# Mutating an antibody Fv against a halobacterial PRC-barrel protein

The target is a PRC-barrel domain-containing protein from Halobacteria.

Target sequence: MATIAEDDEGKTVVNADGDSVGTVVDVDNNTANVEPDPDLTDELAAELGWGDADEGTYQLDNDAVEAVTDDEIRLEQHHQS

Starting Fv, numbered sequentially along each chain: VH: QVQLVQSGAEVKKPGSSVKVSCKASGGTSSGRFLSWVRQAPGQGLEWMGWIVPSNGNTNYAQKFQGRVIITADESSNTAYMELNSLKSEDTAVYYCAKRPKPYRIDGRLFSIYALAIWGQGTMVTVSS VL: DIVLTQTPLSLPVSLGDQASISCRSSQSPVNSRFGNNLHWYLQKPGQSPKLLIYKVSNRFSGVPDRFSGSGSGTDFTLKISRVEAEDLGVYFCSQPLYPATHTFGAGTKLELK

Folding the sequences together gives this model.
Amino acid sequence: MATIAEDDEGKTVVNADGDSVGTVVDVDNNTANVEPDPDLTDELAAELGWGDADEGTYQLDNDAVEAVTDDEIRLEQHHQS
Amino acid sequence: QVQLVQSGAEVKKPGSSVKVSCKASGGTSSGRFLSWVRQAPGQGLEWMGWIVPSNGNTNYAQKFQGRVIITADESSNTAYMELNSLKSEDTAVYYCAKRPKPYRIDGRLFSIYALAIWGQGTMVTVSS
Amino acid sequence: DIVLTQTPLSLPVSLGDQASISCRSSQSPVNSRFGNNLHWYLQKPGQSPKLLIYKVSNRFSGVPDRFSGSGSGTDFTLKISRVEAEDLGVYFCSQPLYPATHTFGAGTKLELK
Repeated sequence: MATIAEDDEGKTVVNADGDSVGTVVDVDNNTANVEPDPDLTDELAAELGWGDADEGTYQLDNDAVEAVTDDEIRLEQHHQS
Repeated sequence: QVQLVQSGAEVKKPGSSVKVSCKASGGTSSGRFLSWVRQAPGQGLEWMGWIVPSNGNTNYAQKFQGRVIITADESSNTAYMELNSLKSEDTAVYYCAKRPKPYRIDGRLFSIYALAIWGQGTMVTVSS
Repeated sequence: DIVLTQTPLSLPVSLGDQASISCRSSQSPVNSRFGNNLHWYLQKPGQSPKLLIYKVSNRFSGVPDRFSGSGSGTDFTLKISRVEAEDLGVYFCSQPLYPATHTFGAGTKLELK
């Protein structure tokens, strides 16, 4: 498991299916604060447990991260079919 | 209050490169993203890309991918935009700009995706 | 890419007039949050742009209350209730396009008749 660090600020966050969901705007104590994409659908936001029409950021812990590349943070796959 | 101060005007020949600097002063640089935006004479604004100065992560507009290089020197609070293979249509004023500082309400972080702080602009003229 | 269409491109006024500038986004809302990310900038002659209104209707710090923004969906409006000399210049609307980019309208020039 890759660890989220300050070096990851600015990276695109993608879900397990490869869909872009947001951008890391801050990292605090290995927790990413993610700004949702302006065009993120309500369905995709709900799948991530991100609330509706809220303009705040959403936190990700290392437990949520499957991989960290130069450009992206990929989220773990949920138990969904 | 953060100020962004840019390098002076430049005159370049087609095929050459230009490197414009943008120095932040007079405040915290905690707005994490610094963008470059250009404006051709009599035209609107065109976003080129941004950098996170603290780690060097960048995002470029597709139009400029492969021609623009945005860098930062955190020790001097200075970012740079280099545009290669200049053409006459690259004649423009080049601006650096930053987002507002993120803020917290009840421990939750909020951000505004708008460009609140702008440099004075750098005129780059490309002519033979 | 989102295209932002501003009308009019030129708006001649007398000082004291009410002015209204329109911005339409080519992107239909895809979520409950989409219309909240429309911003307005003023560029006075010889100056850099300045943020005026963010998130449709919020005046940025120091912006006089004669400026107001409204709109939803794809249609947005900036109004100036009484134009003053310092309001002359070019107004741009802007809407973020993911991934994390800015799209700008072509501008509306507010100028004296």

All structures and changes in binding described here come from computational prediction, not from experiments.

## CDR-L3 and the target's P36–D42 stretch

Round 1 makes the mutation L:Y98S (H: and L: mark the antibody's heavy and light chains; target residues have no prefix). The CDR-L3 tyrosine rests against S20, D37 and P38. The change is computed to be unfavorable, and the complex can no longer be placed reliably. The starting design may depend on the ring's broad surface, which serine cannot supply.

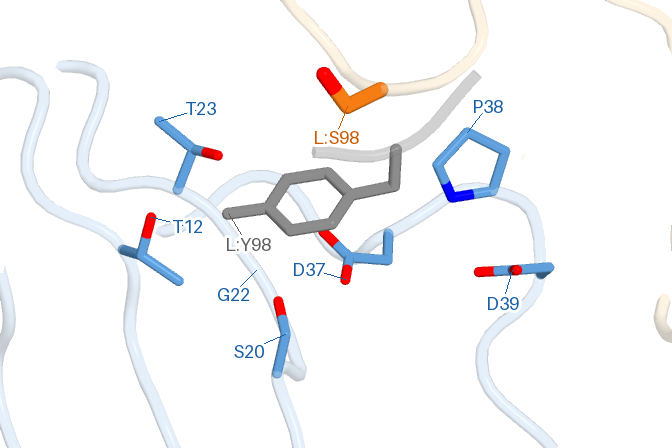
L:Y98S near S20, D37 and P38, with the old side chain in gray, the new one in orange and target residues in blue. The close-ups each come from a single predicted structure, whose polar contacts are dashed; the text counts only contacts that most of the models share.

Round 2 combines H:V52A in CDR-H2 with L:R33I in CDR-L1. The valine packs against E9, while the arginine forms a salt bridge with D42, hydrogen-bonds to the L40 backbone and touches A53. The pair is computed to be strongly unfavorable. No dependable binding geometry emerges, so the cost cannot be assigned to either site. The starting design remains the template, the best design so far.

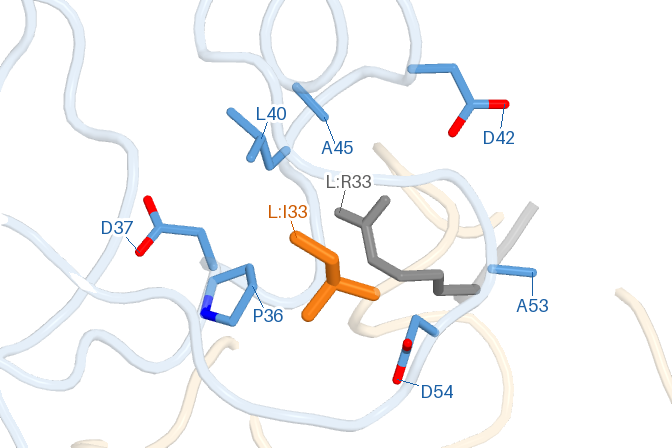
L:R33I overlaid on the earlier design's pose, near L40, D42 and A53.

In round 3, L:A100Q lengthens a CDR-L3 residue that has no stable contact with the target. This is computed to be unfavorable. The glutamine reaches T23 and L:R33 picks up P36, so the contacts do not explain the decline.

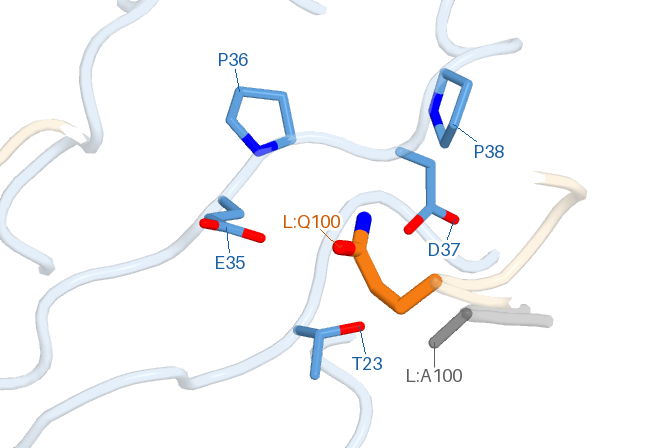
L:A100Q beside T23 and the E35–P38 stretch.

## The heavy-chain loops

Round 4 tries H:R108Y in CDR-H3, where the arginine pairs with D54, lies against G56 and hydrogen-bonds to the T57 backbone. The result is computed to be strongly unfavorable, and the predicted pose becomes uncertain. A rigid, neutral ring probably cannot replace a flexible, positively charged hydrogen-bond donor on this acidic loop.

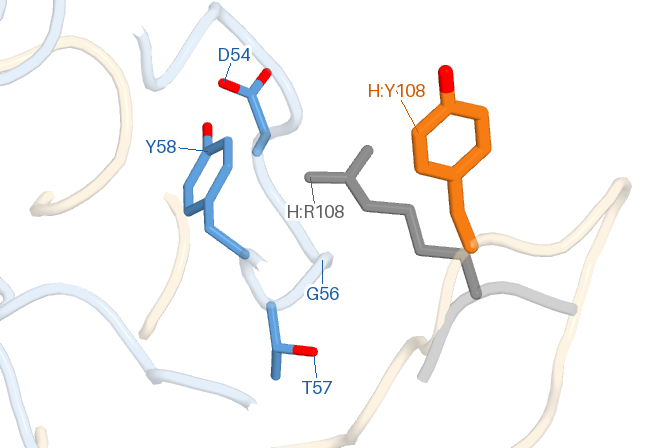
H:R108Y beside D54, G56, T57 and Y58.

H:Y113A, in round 5, removes a CDR-H3 ring that only grazes E35. It is computed to be favorable and enters the template. Alanine remains just as marginal to E35, while H:F33 loses T23, H:S111 loses its hydrogen bond to E35, and L:R33 loses its bond to the L40 backbone. These losses do not account for the gain, though a smaller residue might let the loop settle more easily.

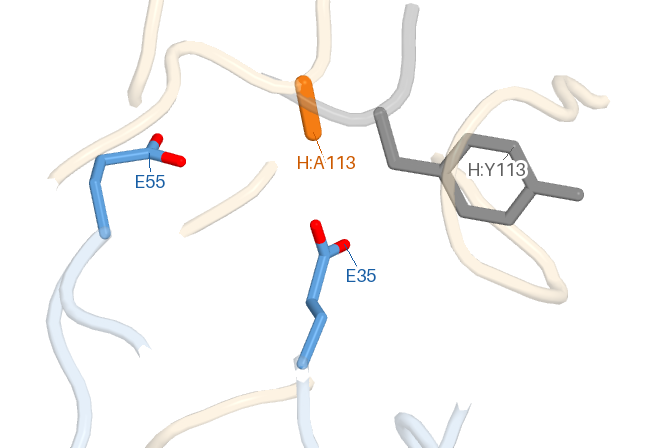
H:Y113A with E35 and E55.

Round 6 tests H:R32Y in CDR-H1, whose arginine packs against E9 and D26 and forms salt bridges with both. The swap is computed to be neutral and is not kept. Tyrosine covers E9 and V25 and hydrogen-bonds to the V25 backbone. Elsewhere, H:F33 gains E9 and H:S111 regains E35, but H:R108 lets go of D54 and G56. The new contacts seem to offset the lost charge pairs.

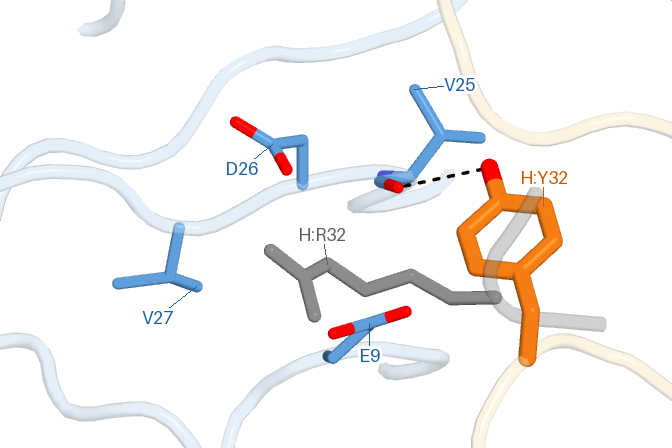
H:R32Y among E9, V25, D26 and V27.

## CDR-L1 and its neighbors

Round 7 pairs L:F34W in CDR-L1 with L:L97G in CDR-L3. The phenylalanine sits against P38, which the leucine only brushes. Together they are computed to be strongly unfavorable, leaving the binder without a well-defined placement. The larger ring could crowd the site, or glycine could loosen CDR-L3; this round cannot tell which.

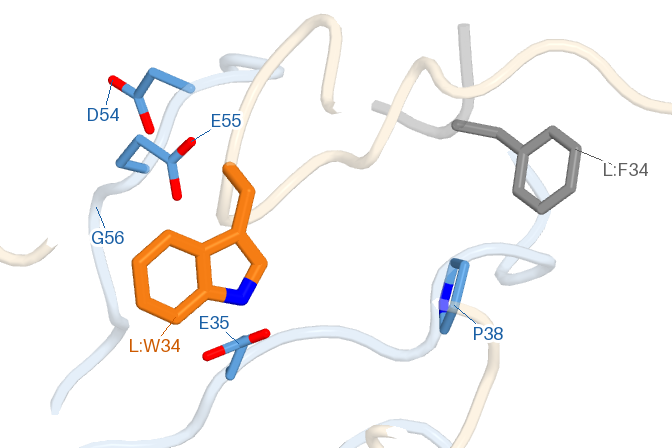
L:F34W overlaid on the earlier design's pose, near E35, P38 and D54–G56.

Round 8 brings together L:R33I and L:P99K. In the current template, the arginine hydrogen-bonds to the backbone of W50 and G51 and touches A53, and the CDR-L3 proline lies at the edge of T23. The combination is computed to be favorable, and both mutations join the template.

Isoleucine packs against G51 and A53, and lysine comes lightly against T12, T23 and D37. A nonpolar side chain plausibly suits the surface around W50, while lysine adds positive charge facing an acidic target. Neither can be credited alone, but L:R33I is evidently acceptable in a setting different from round 2.

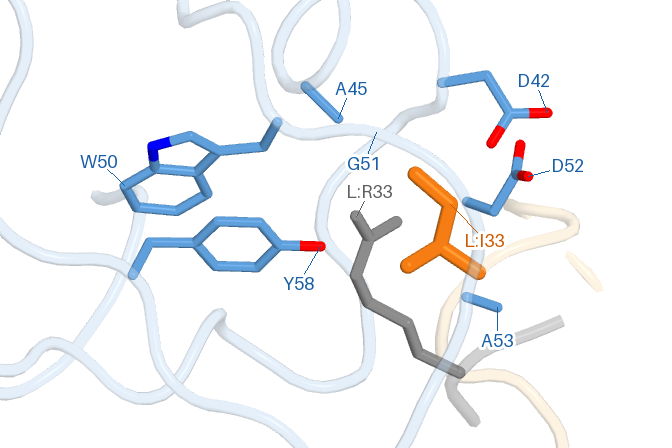
L:R33I near A45, W50, G51, A53 and Y58.

Round 9 makes H:R108L and, in CDR-L1, L:N37V. The arginine pairs with D54, packs against G56 and Y58 and bonds to the T57 backbone; the asparagine has no persistent target contact. This pair is computed to be unfavorable. Neither new residue engages the target, and L:K55 loses its packing against E55. Given round 4, losing the arginine is the likelier cause, although the valine may contribute.

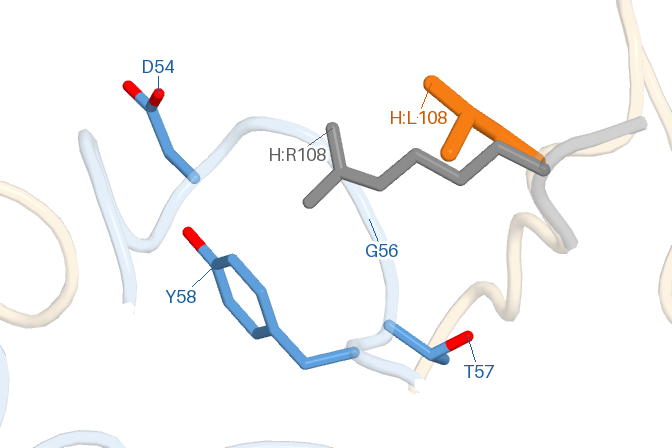
H:R108L beside D54, G56, T57 and Y58.

In round 10, L:N31S accompanies L:Y98S. The CDR-L1 asparagine hydrogen-bonds to the backbone of P38 and L40, and the tyrosine now packs only against D37. The two are computed to be favorable and are carried forward.

L:S31 merely skims P38, L40 and D42, L:S98 keeps the D37 contact, and L:K99 gains a backbone hydrogen bond with T23. Smaller side chains may let the light-chain loops sit closer. Since L:Y98S alone was unfavorable in round 1, its effect appears to depend on L:N31S or on the intervening mutations.

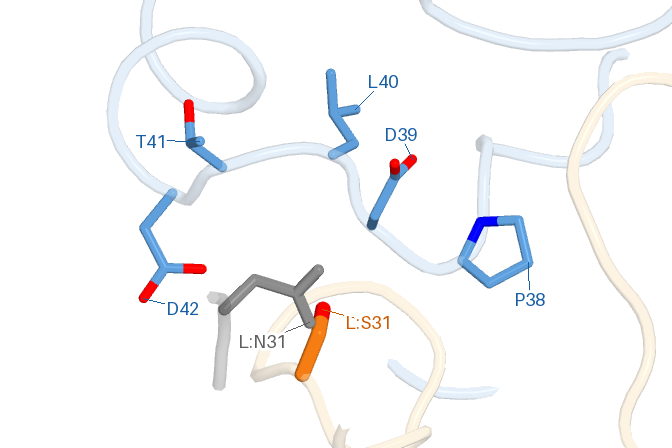
L:N31S along P38, D39, L40, T41 and D42.

## CDR-H3 and CDR-L1 around the target's acidic loops

Round 11 introduces H:F110N, replacing a CDR-H3 ring that lies over E55 and G56. The prediction is unfavorable. Asparagine hardly reaches E55, and H:R108 leaves G56 and T57 while pairing with D52. L:V30 gains contacts with P38 and T41, apparently without making up the loss. Glycine leaves its backbone exposed, and a large nonpolar side chain probably covers it better than a short amide.

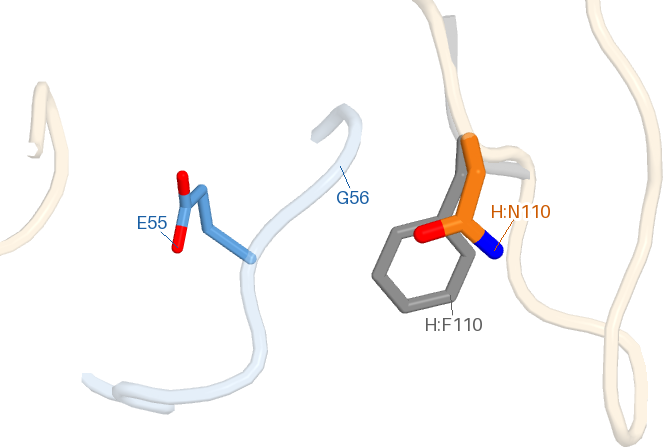
H:F110N next to E55 and G56.

Round 12 puts L:G35R at a CDR-L1 position with no regular target contact. It is computed to make little difference, and the template stands. The arginine finds no partner either. L:S31 gains T41 and a hydrogen bond to D42, while L:I33 loses A45 and Y58. Added positive charge does not seem to help by itself, even against this acidic target.

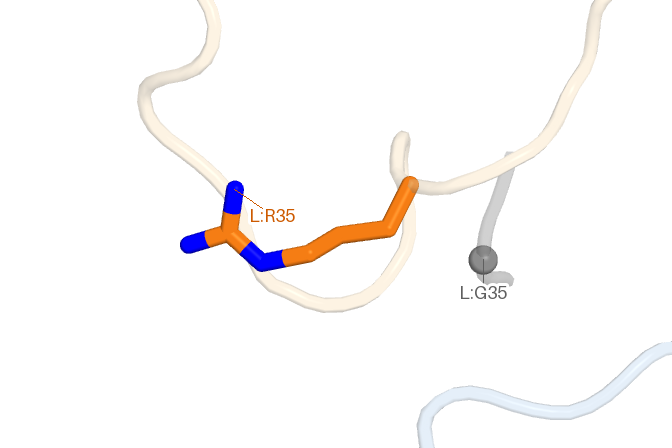
L:G35R with the old binder overlaid on the new pose and no target residue close enough to draw.

H:R104T, in round 13, replaces a CDR-H3 arginine that forms a salt bridge with D28. The effect is computed to be neutral, so the arginine stays. Threonine makes no lasting contact, which suggests that the bridge contributes little, as is common for charge pairs exposed to water.

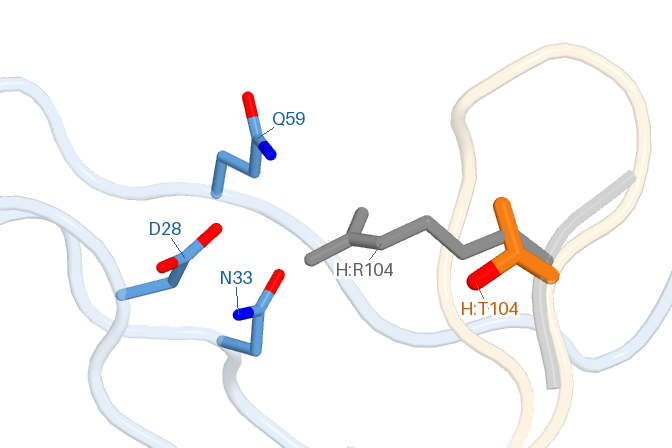
H:R104T near D28, N33 and Q59.

Round 14 combines H:F110E with the reversion L:I33R. The phenylalanine covers E55 and G56, and the isoleucine now nestles among P36, A45, W50 and Y58. The pair is computed to be strongly unfavorable.

Glutamate makes only glancing contact with E55 and G56. Arginine pairs with D42 and bonds to the G51 backbone but gives up the nonpolar cluster. H:R32 also loses E9, and L:S32 loses its hydrogen bond to D42. Repulsion from E55 and the loss of hydrophobic packing are both plausible causes, and they cannot be separated here.

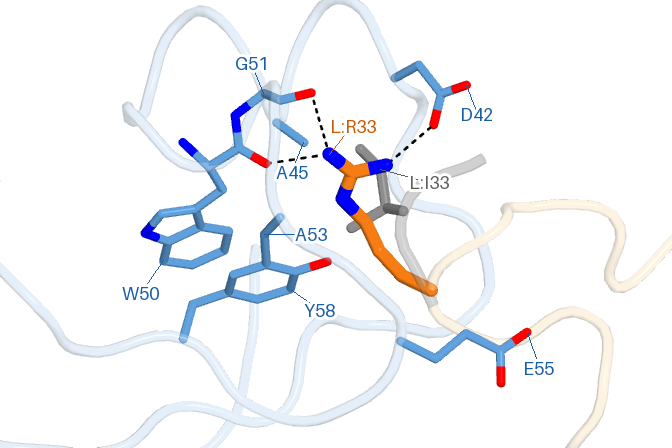
L:I33R among D42, A45, W50, G51 and Y58.

Round 15 exchanges two phenylalanines through H:F110M and L:F34V. The first packs against E55 and G56, the second against P36 and P38. The outcome is computed to be neutral, and neither is adopted. Both replacements keep those partners; L:V30 gains T41, L:S31 gains L40 and L:I33 loses P36. Neither position appears to need an aromatic ring, and methionine may be large and nonpolar enough to cover G56.

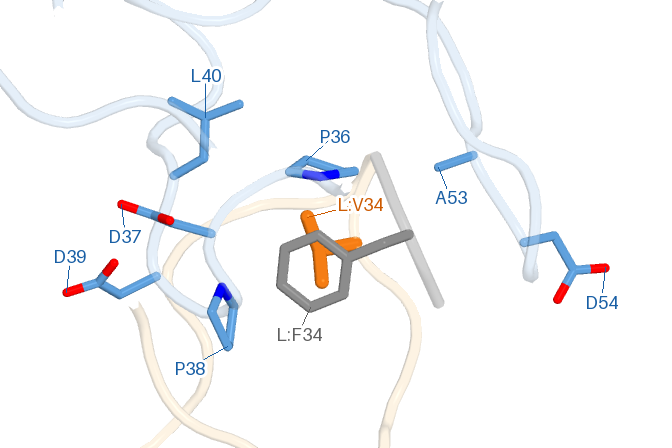
L:F34V facing P36, D37 and P38.

Round 16 tests L:F34S alone, again removing the ring from P36 and P38. This too is computed to be neutral, leaving the template unchanged. Serine keeps P38 and hydrogen-bonds to the D37 backbone, which may compensate for its smaller surface.

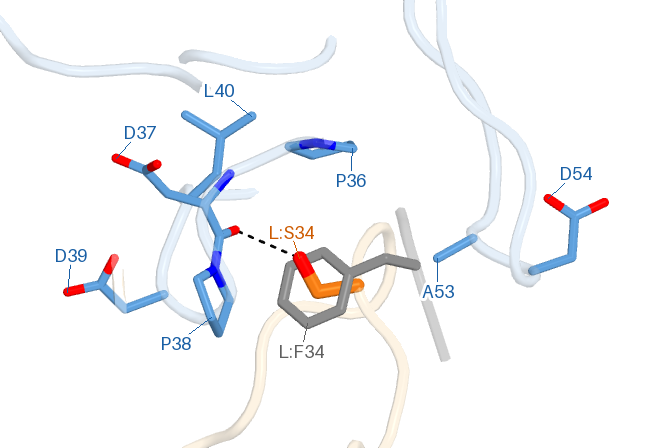
L:F34S facing P36, D37 and P38.

## CDR-H2 and the target's N-terminal segment

Round 17 makes H:N55I and L:F34K. The CDR-H2 asparagine hydrogen-bonds to the backbone of E6, D7 and E9 and packs against D7, while the phenylalanine rests on P36 and P38. Together the mutations are computed to be unfavorable. Lysine retains both prolines, and isoleucine touches E6, D7 and E9 but cannot hydrogen-bond through its side chain. Because L:34 tolerates valine and serine, the lost backbone bonds are the likelier, though unproven, cause.

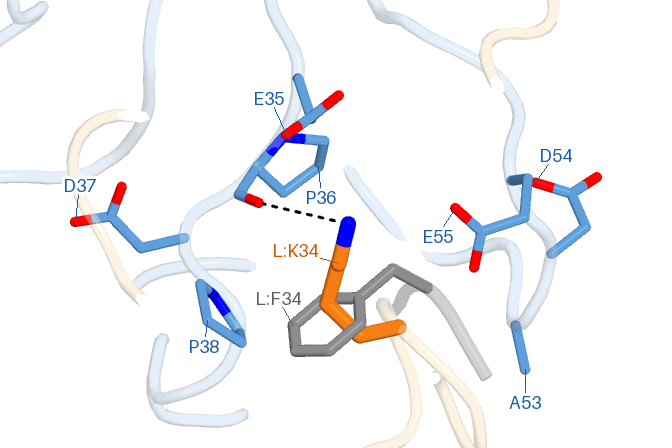
L:F34K near E35, P36, D37 and P38.

Round 18 pairs H:N57I with L:K99E. This asparagine bonds to the backbone of D7 and E9, and the lysine has a backbone hydrogen bond with T23. The change is computed to be unfavorable.

Isoleucine packs against G10 and K11 instead, and H:N55 loses its bond to E6. Glutamate touches T12 and trades the T23 backbone bond for one with D37. Contacts gained by H:F33 with T23, H:R108 with D52 and H:S111 with E35 do not appear to compensate. Either the disrupted CDR-H2 hydrogen bonds or the negative charge near D37 could be responsible.

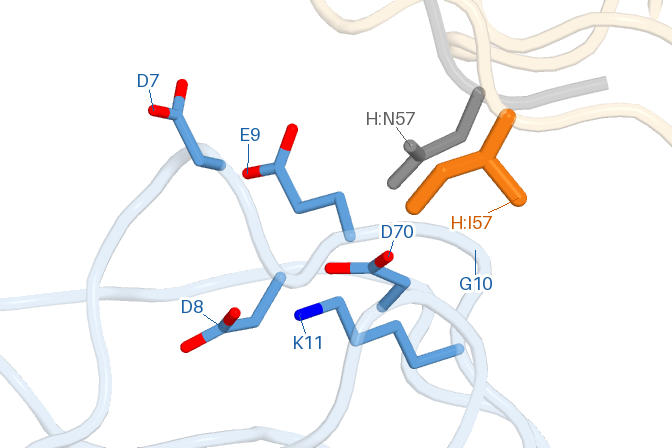
H:N57I beside D7, E9, G10 and K11.

## What the target asks of a binder

The best design is the template from round 10, carrying H:Y113A, L:N31S, L:R33I, L:Y98S and L:P99K. It is computed to be much more favorable than the start, with a confidently predicted interface.

Final Fv: VH: QVQLVQSGAEVKKPGSSVKVSCKASGGTSSGRFLSWVRQAPGQGLEWMGWIVPSNGNTNYAQKFQGRVIITADESSNTAYMELNSLKSEDTAVYYCAKRPKPYRIDGRLFSIAALAIWGQGTMVTVSS VL: DIVLTQTPLSLPVSLGDQASISCRSSQSPVSSIFGNNLHWYLQKPGQSPKLLIYKVSNRFSGVPDRFSGSGSGTDFTLKISRVEAEDLGVYFCSQPLSKATHTFGAGTKLELK

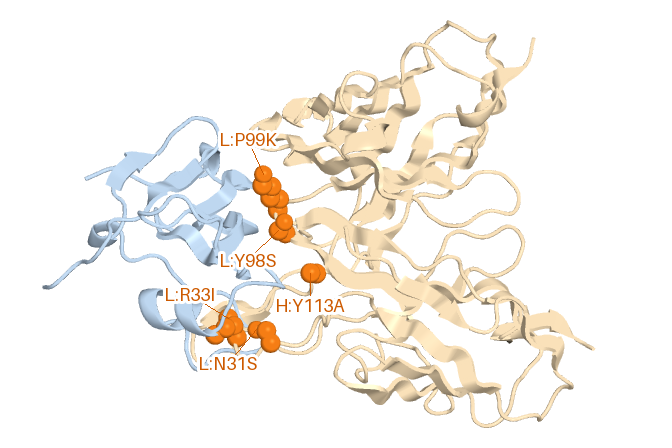
The final complex, with the target in pale blue, the binder in pale orange and side chains that differ from the start as orange spheres.

The predictions favor a binder that engages the target's exposed backbone as well as its charges. The clearest preferences are in CDR-H3: arginine at H:108, bonding to the T57 backbone, and a large nonpolar residue at H:110 over E55 and G56. Between them, H:L109 packs against D26 and N33 and hydrogen-bonds with T57, though it was never varied. In CDR-H2, asparagines at H:55 and H:57 suit the E6–E9 backbone, on the evidence of paired mutations.

On the light chain, the favored combinations place isoleucine at L:33 against P36, A45, W50 and Y58, lysine at L:99 by T23, and serines at L:31 and L:98. Alanine is preferred to tyrosine at H:113. There is more freedom at L:34, which accepts valine or serine, and at H:32 and H:104, whose salt bridges can be given up with little predicted effect.

The predictions argue against replacing H:R108 with tyrosine or leucine, putting a short polar residue at H:110, or lengthening L:A100 to glutamine. Paired mutations also caution against glutamate near E55 or D37 and against isoleucine in place of the CDR-H2 asparagines. Context matters throughout, since both L:R33I and L:Y98S appear in unfavorable variants and in the best design.